Editing a minibinder against 3-hydroxyisobutyrate dehydrogenase

The target is 3-hydroxyisobutyrate dehydrogenase from Actinomycetes.

Target sequence: MGPVFDAIGSRTVWVGASGEEGAATRLKLVVNSWILAITHGTAEALALAKGLGVEPQGFFDAISGGPLDNGYLHAKAGQLLGGNLEPSFAAKTAEKDARLIVEAGERSGVRLDLAAAGAERFRRAVGQGHGDEDMIASYFASFDGADGTEGADNSEGTQG

Starting binder sequence: SLVEEIIEQMERMFDIFLALLLPDDDDDDEDLFQDYEIFYITMMDFYRFEVLPNPGLSPEEKKLLFEIAIEFIQLMKEEYEKKKAKKNQ

Predicted starting complex, target first:
Amino acid sequence: MGPVFDAIGSRTVWVGASGEEGAATRLKLVVNSWILAITHGTAEALALAKGLGVEPQGFFDAISGGPLDNGYLHAKAGQLLGGNLEPSFAAKTAEKDARLIVEAGERSGVRLDLAAAGAERFRRAVGQGHGDEDMIASYFASFDGADGTEGADNSEGTQG
Amino acid sequence: SLVEEIIEQMERMFDIFLALLLPDDDDDDEDLFQDYEIFYITMMDFYRFEVLPNPGLSPEEKKLLFEIAIEFIQLMKEEYEKKKAKKNQ
């Protein structure tokens, strides 16, 4: 066994059998669908926390170090809560990827209800003007931004 | 050994992401896997959940495995930069 970096250039890619280049593309769609699901799940959990008056830190503490925790959740939540929406991956590009995933499911006889709902969240966020922001801008799709009401939203004094 | 088994798991993770990084056909679209950030996070989650709490590993072995995880991350970053540089030509 040599050093890891000395061997990397000669490695055989193990994704599928030799000559199955379509297998890598199909795996990409599956993993991408998971990435988008985590993004939407994070966005919605934080949106719900805002609507219920739950501090985000309480959510993070509850899942910390356990089976519900993951690093990507924290990366996306950190962008949103830190106010840095410069895209690692733009919401408008993510909408395109979400459509491709749903179409692949349809061609394969697989109903992707979560992915379809996620695509709608991206469409809504893009329509709200967040298309050039990071795809964590799915968060804003949880709020009715009637005629451009953004951020703080009109949630004040309306619920019981 | 346990250390060797963990390194092999890191290698498999690296090989999968490297395959997903390689151009499929169209350079026109950005791809989630062209951002090494996801690999970085994935490798650190693996360390956090599989290495750090592992009672079968000594503190010295955990430190070694952390350094190896960082080497894999650096290698993936280099592959991403190579691909980005070629795309800009």
């Amino acid at each position: 066994m040599g050093p890891v970096f000395d061997a990397i250039g000669s490695r055989t890619v193990w994704v599928g059998a030799s000559g199955e280049e379509g297998a890598a593309t199909r795996l990409k769609l599956v993993v991408n669908s998971w990435i988008l699901a985590i993004t939407h799940g994070t966005a919605e959990a934080l949106a719900l926390a805002k609507g219920l008056g739950v501090e985000p830190q309480g959510f993070f503490d509850a899942i910390s170090g356990g089976p519900l925790d993951n690093g990507y959740l924290h990366a996306k939540a950190g962008q949103l809560l830190g106010g840095n929406l410069e895209p690692s991956f733009a919401a408008k590009t993510a909408e395109k990827d979400a459509r491709l995933i749903v179409e692949a499911g349809e061609r394969s006889g697989v109903r992707l209800d979560l992915a379809a709902a996620g695509a709608e969240r991206f469409r809504r966020a893009v329509g709200q003007g967040h298309g050039d922001e990071d795809m964590i801008a799915s968060y804003f799709a949880s709020f009715d931004g009637a005629d451009g009401t953004e951020g703080a939203d009109n949630s004040e004094g309306t619920q019981g | 050994s346990l250390v060797e088994e963990i390194i092999e798991q890191m290698e498999r993770m690296f090989d999968i992401f490297l395959a997903l990084l390689l151009p499929d056909d169209d350079d026109d679209d950005e791809d989630l896997f062209q951002d090494y950030e996801i690999f970085y996070i994935t490798m650190m989650d693996f360390y956090r959940f599989e290495v750090l709490p592992n009672p079968g590993l000594s503190p010295e072995e955990k430190k070694l495995l952390f350094e190896i995880a960082i080497e894999f991350i650096q290698l993936m970053k280099e592959e991403y930069e190579k691909k980005k540089a070629k795309k800009n030509q």

Every structure here is predicted, and every outcome is computed from those structures rather than measured.

Problem: How does I41M+L75I compare with the starting binder?

Solution: It is a large predicted loss. Binder I41, in helix 2, originally rests on target G71 and Y72, and L75, in helix 3, on target F5. The mutant cannot be placed reliably, and neither edit can be singled out.

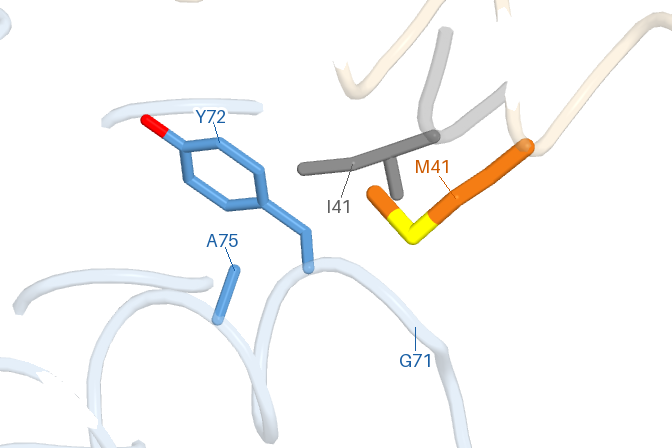
I41M near target G71, Y72 and A75, with the old side chain gray, the new one orange and target residues blue. These views use one predicted model apiece and draw its polar contacts as dashes; a bond that most other predictions lack is treated as absent in the text.

Problem: What does F17W do in helix 1?

Solution: It ranks higher and becomes the parent sequence. F17 has no consistent contact, whereas W17 meets target V31, perhaps because the larger ring bridges a hydrophobic gap. The binder shifts, and its Q34 gains a backbone hydrogen bond with target S88.

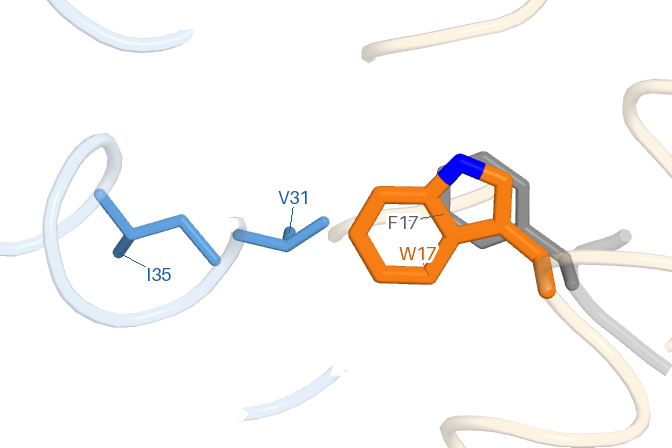
F17W with target V31 and I35.

Problem: How does Q34Y+E79I fare?

Solution: It underperforms in silico. Y34 trades the S88 bond for contacts with target K28, V31, N32 and I35, while binder position 79 stays off the interface. The pose moves and binder D15 loses its salt bridge to target R11, which may offset the new contacts.

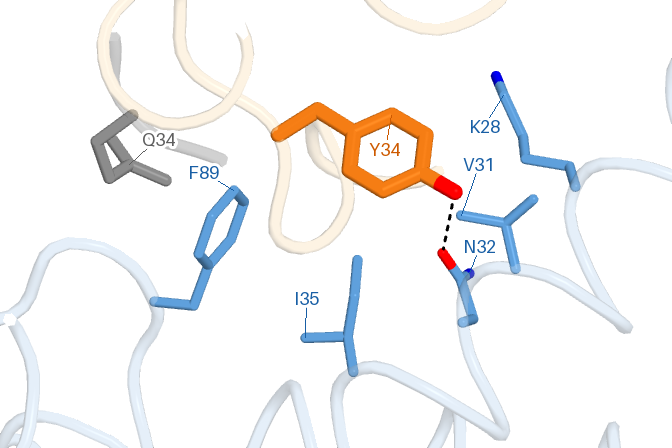
Q34Y with target K28, V31, N32, I35 and F89, the old binder overlaid on the new pose.

Problem: What happens with I38F in helix 2?

Solution: The mutant is far less likely to bind, by the model. I38 nestles against target I35 and Y72, but with F38 no dependable complex emerges. A rigid ring is probably too bulky here.

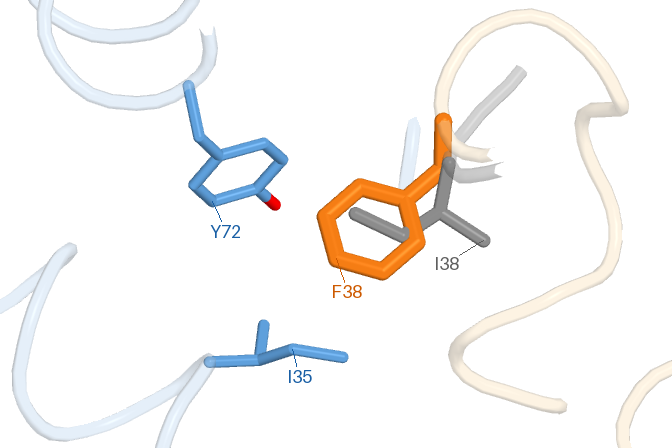
I38F with target I35 and Y72.

Problem: What about L32Y+I38N?

Solution: It ranks much lower, with no reliable placement. In the parent sequence, L32 only grazes target S88 and F89. Putting polar asparagine against target I35 and Y72 is a plausible cause, though Y32 may contribute.

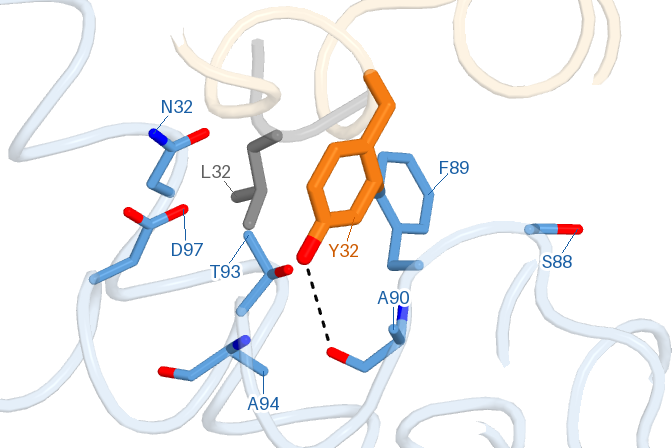
L32Y with target N32, S88, F89, A90, T93, A94 and D97.

Problem: How does Q34F+E37K compare?

Solution: It is predicted to be harmful. Binder Q34 and E37 both hydrogen-bond to target S88, whereas neither replacement holds a contact in the shifted pose. Releasing that target loop may explain the drop.

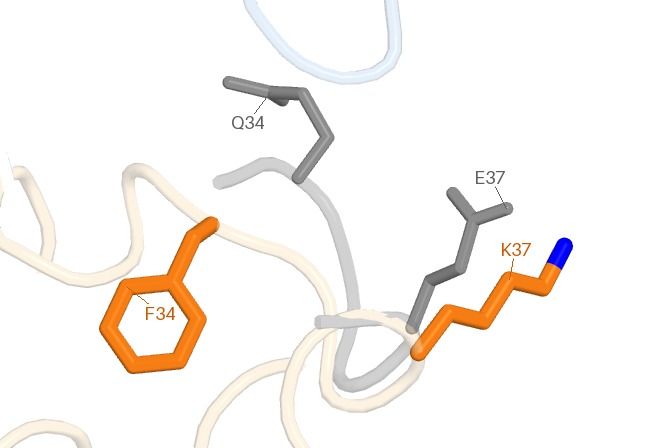
Q34F+E37K, the old binder overlaid on the new pose, with no target residue close enough to draw.

Problem: What comes of D24T+D35M?

Solution: This predicted gain becomes the parent sequence. Loop position 24 has no stable contact either way, but M35 in helix 2 now lies against target K28. Methionine may suit the hydrocarbon stem of that lysine, although the edits are not tested separately. The binder resettles, its E30 reaching target F89 and T93 as its Q34 leaves S88.

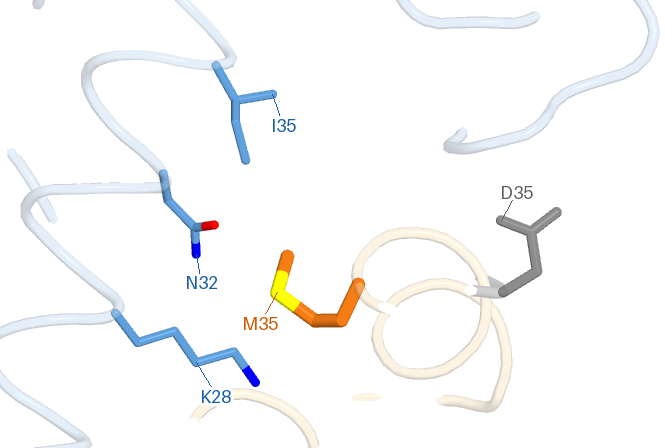
D35M with target K28, N32 and I35, the old binder overlaid on the new pose.

Problem: Where does R12M+I41Q rank?

Solution: It ranks far lower. M12 only skims target R11, where R12 had no regular contact. Q41 scarcely meets target G71, Y72 and A75, so replacing the hydrophobic I41 with a polar amide may be the larger cost.

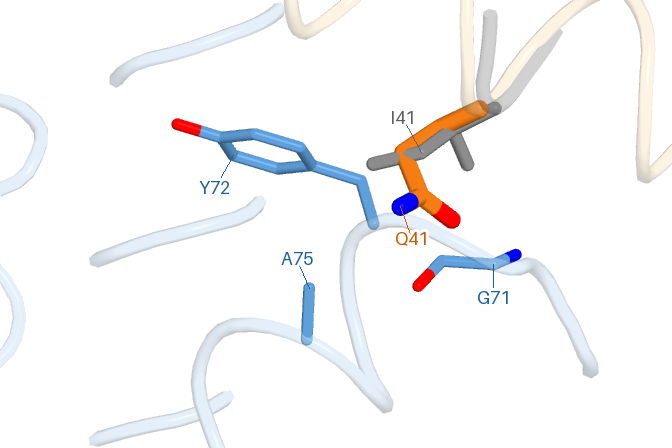
I41Q with target G71, Y72 and A75.

Problem: Does E50G change anything?

Solution: It is predicted to be harmless, but brings no gain and is not kept. Neither residue at binder position 50 engages the target. Helix 1 loses contacts with target W14 and V15, apparently at little cost.

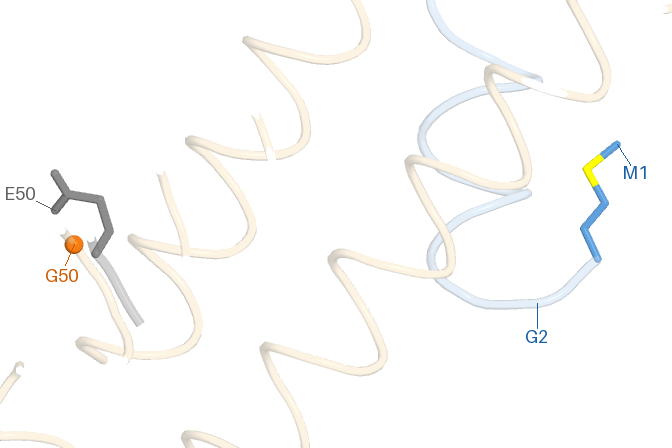
E50G with target M1 and G2.

Problem: What is the effect of Q34L+I41Y?

Solution: It outperforms in silico and is the new parent sequence. L34 keeps the contact Q34 makes with target F89 and adds target I35. Y41 covers target G71 and Y72 and extends to A75. Both edits plausibly bury more nonpolar surface, so the credit cannot be divided.

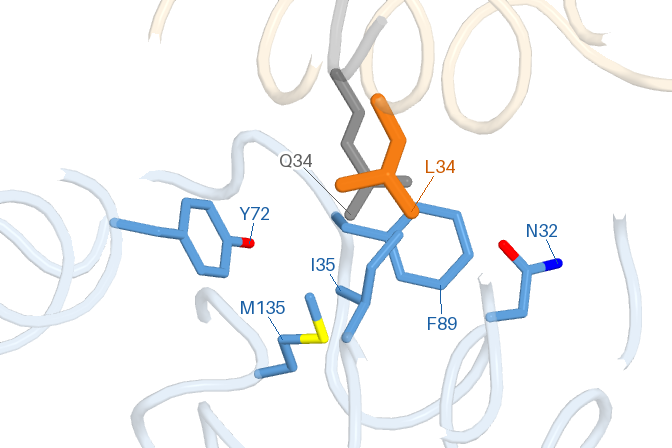
Q34L with target N32, I35, Y72, F89 and M135.

Problem: How does E37D+I38L do?

Solution: It ranks about level, and the parent sequence stays. The shorter D37 loses the hydrogen bond to target S88, while L38 preserves the contacts with target I35 and Y72. That bond seems dispensable here, and leucine appears close enough to isoleucine in size and character.

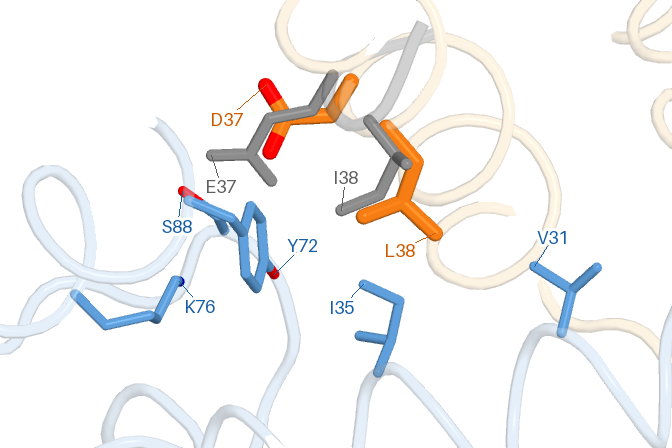
E37D+I38L with target V31, I35, Y72, K76 and S88.

Problem: What does P23A+T24D do in the binder's loop?

Solution: It is predicted to be helpful and is carried forward. A23 touches target A24, where proline had no lasting contact. T24 only brushes target T25, but the restored D24 hydrogen-bonds to it and forms a salt bridge with target K28. The starting D24 did neither, so removing the rigid proline or the earlier pose changes may let it reach.

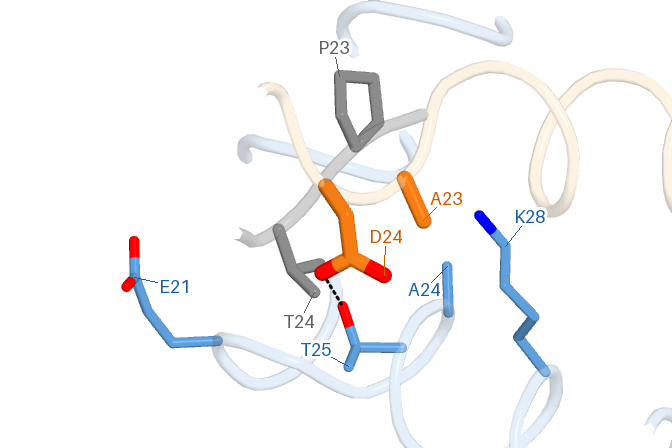
P23A+T24D with target E21, A24, T25 and K28.

Problem: How does D28N+Y41V fare?

Solution: It is a predicted loss. Neutral N28 gives up the salt bridge from binder D28 to target K96. The smaller V41 retains target G71 and Y72 but misses A75. Either change could be responsible.

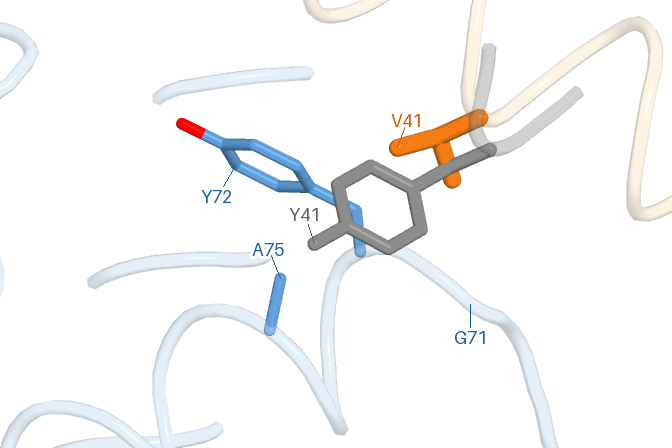
Y41V with target G71, Y72 and A75.

Problem: What happens with L34Y alone?

Solution: The mutant ranks lower. Both side chains contact target I35 and F89, so the contacts do not explain it. Together with the earlier Y34 and F34 mutants, this suggests that aromatic rings fit poorly here.

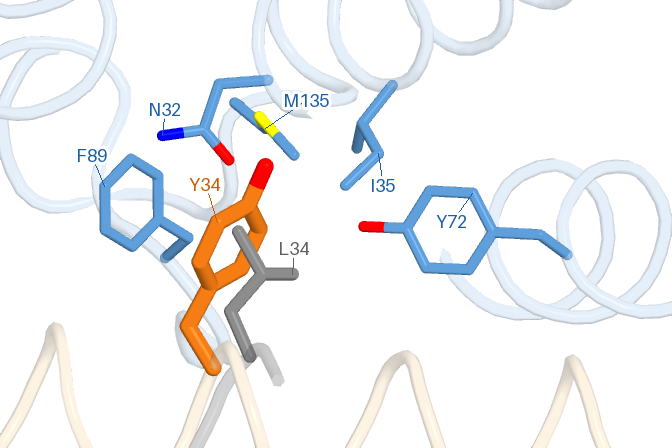
L34Y with target N32, I35, Y72, F89 and M135.

Problem: What does I16V+Y41N bring?

Solution: The model rates it less likely to bind. Binder position 16 only grazes target L27 either way, whereas N41 abandons target G71, Y72 and A75. Binder I38 also loses target I35, and binder D45 its hydrogen bond to the G71 backbone. The small polar N41 is the likelier cause.

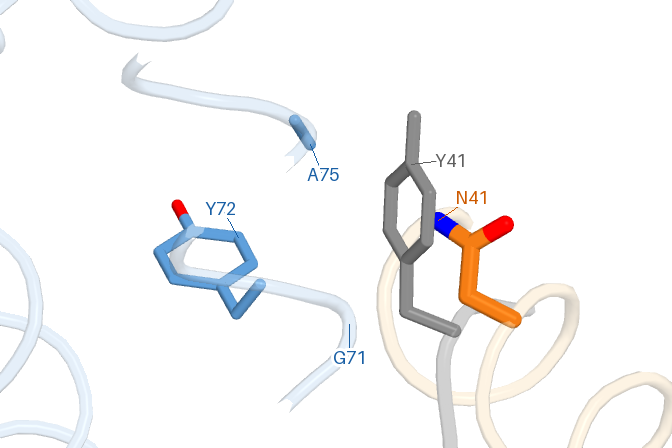
Y41N with target G71, Y72 and A75.

The best design is the parent sequence left by P23A+T24D. It differs from the start by F17W+P23A+Q34L+D35M+I41Y, ranks far higher and has a confidently predicted interface.

Final binder sequence: SLVEEIIEQMERMFDIWLALLLADDDDDDEDLFLMYEIFYYTMMDFYRFEVLPNPGLSPEEKKLLFEIAIEFIQLMKEEYEKKKAKKNQ

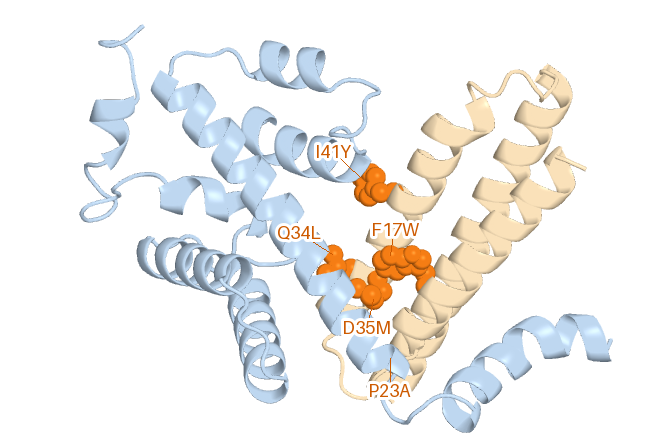
The final complex, target pale blue and binder pale orange, with side chains that differ from the start as orange spheres.

The predictions favor a hydrophobic core of well-sized side chains. On binder helix 2, that means leucine at 34 against target I35 and F89, isoleucine or leucine at 38 against target I35 and Y72, and tyrosine at 41 across target G71, Y72 and A75, although Y41 is never tested alone. Binder W17 covers target V31, while binder L20 and M35 lie along target K28.

Around that core, the favored design pairs opposite charges: binder D15 with target R11, binder D24 and D27 with target K28, binder D28 with target K96, and binder R48 with target D69. The predictions argue against aromatic rings at binder positions 34 and 38, and, less directly, against asparagine at 38 and small or polar amide side chains at 41.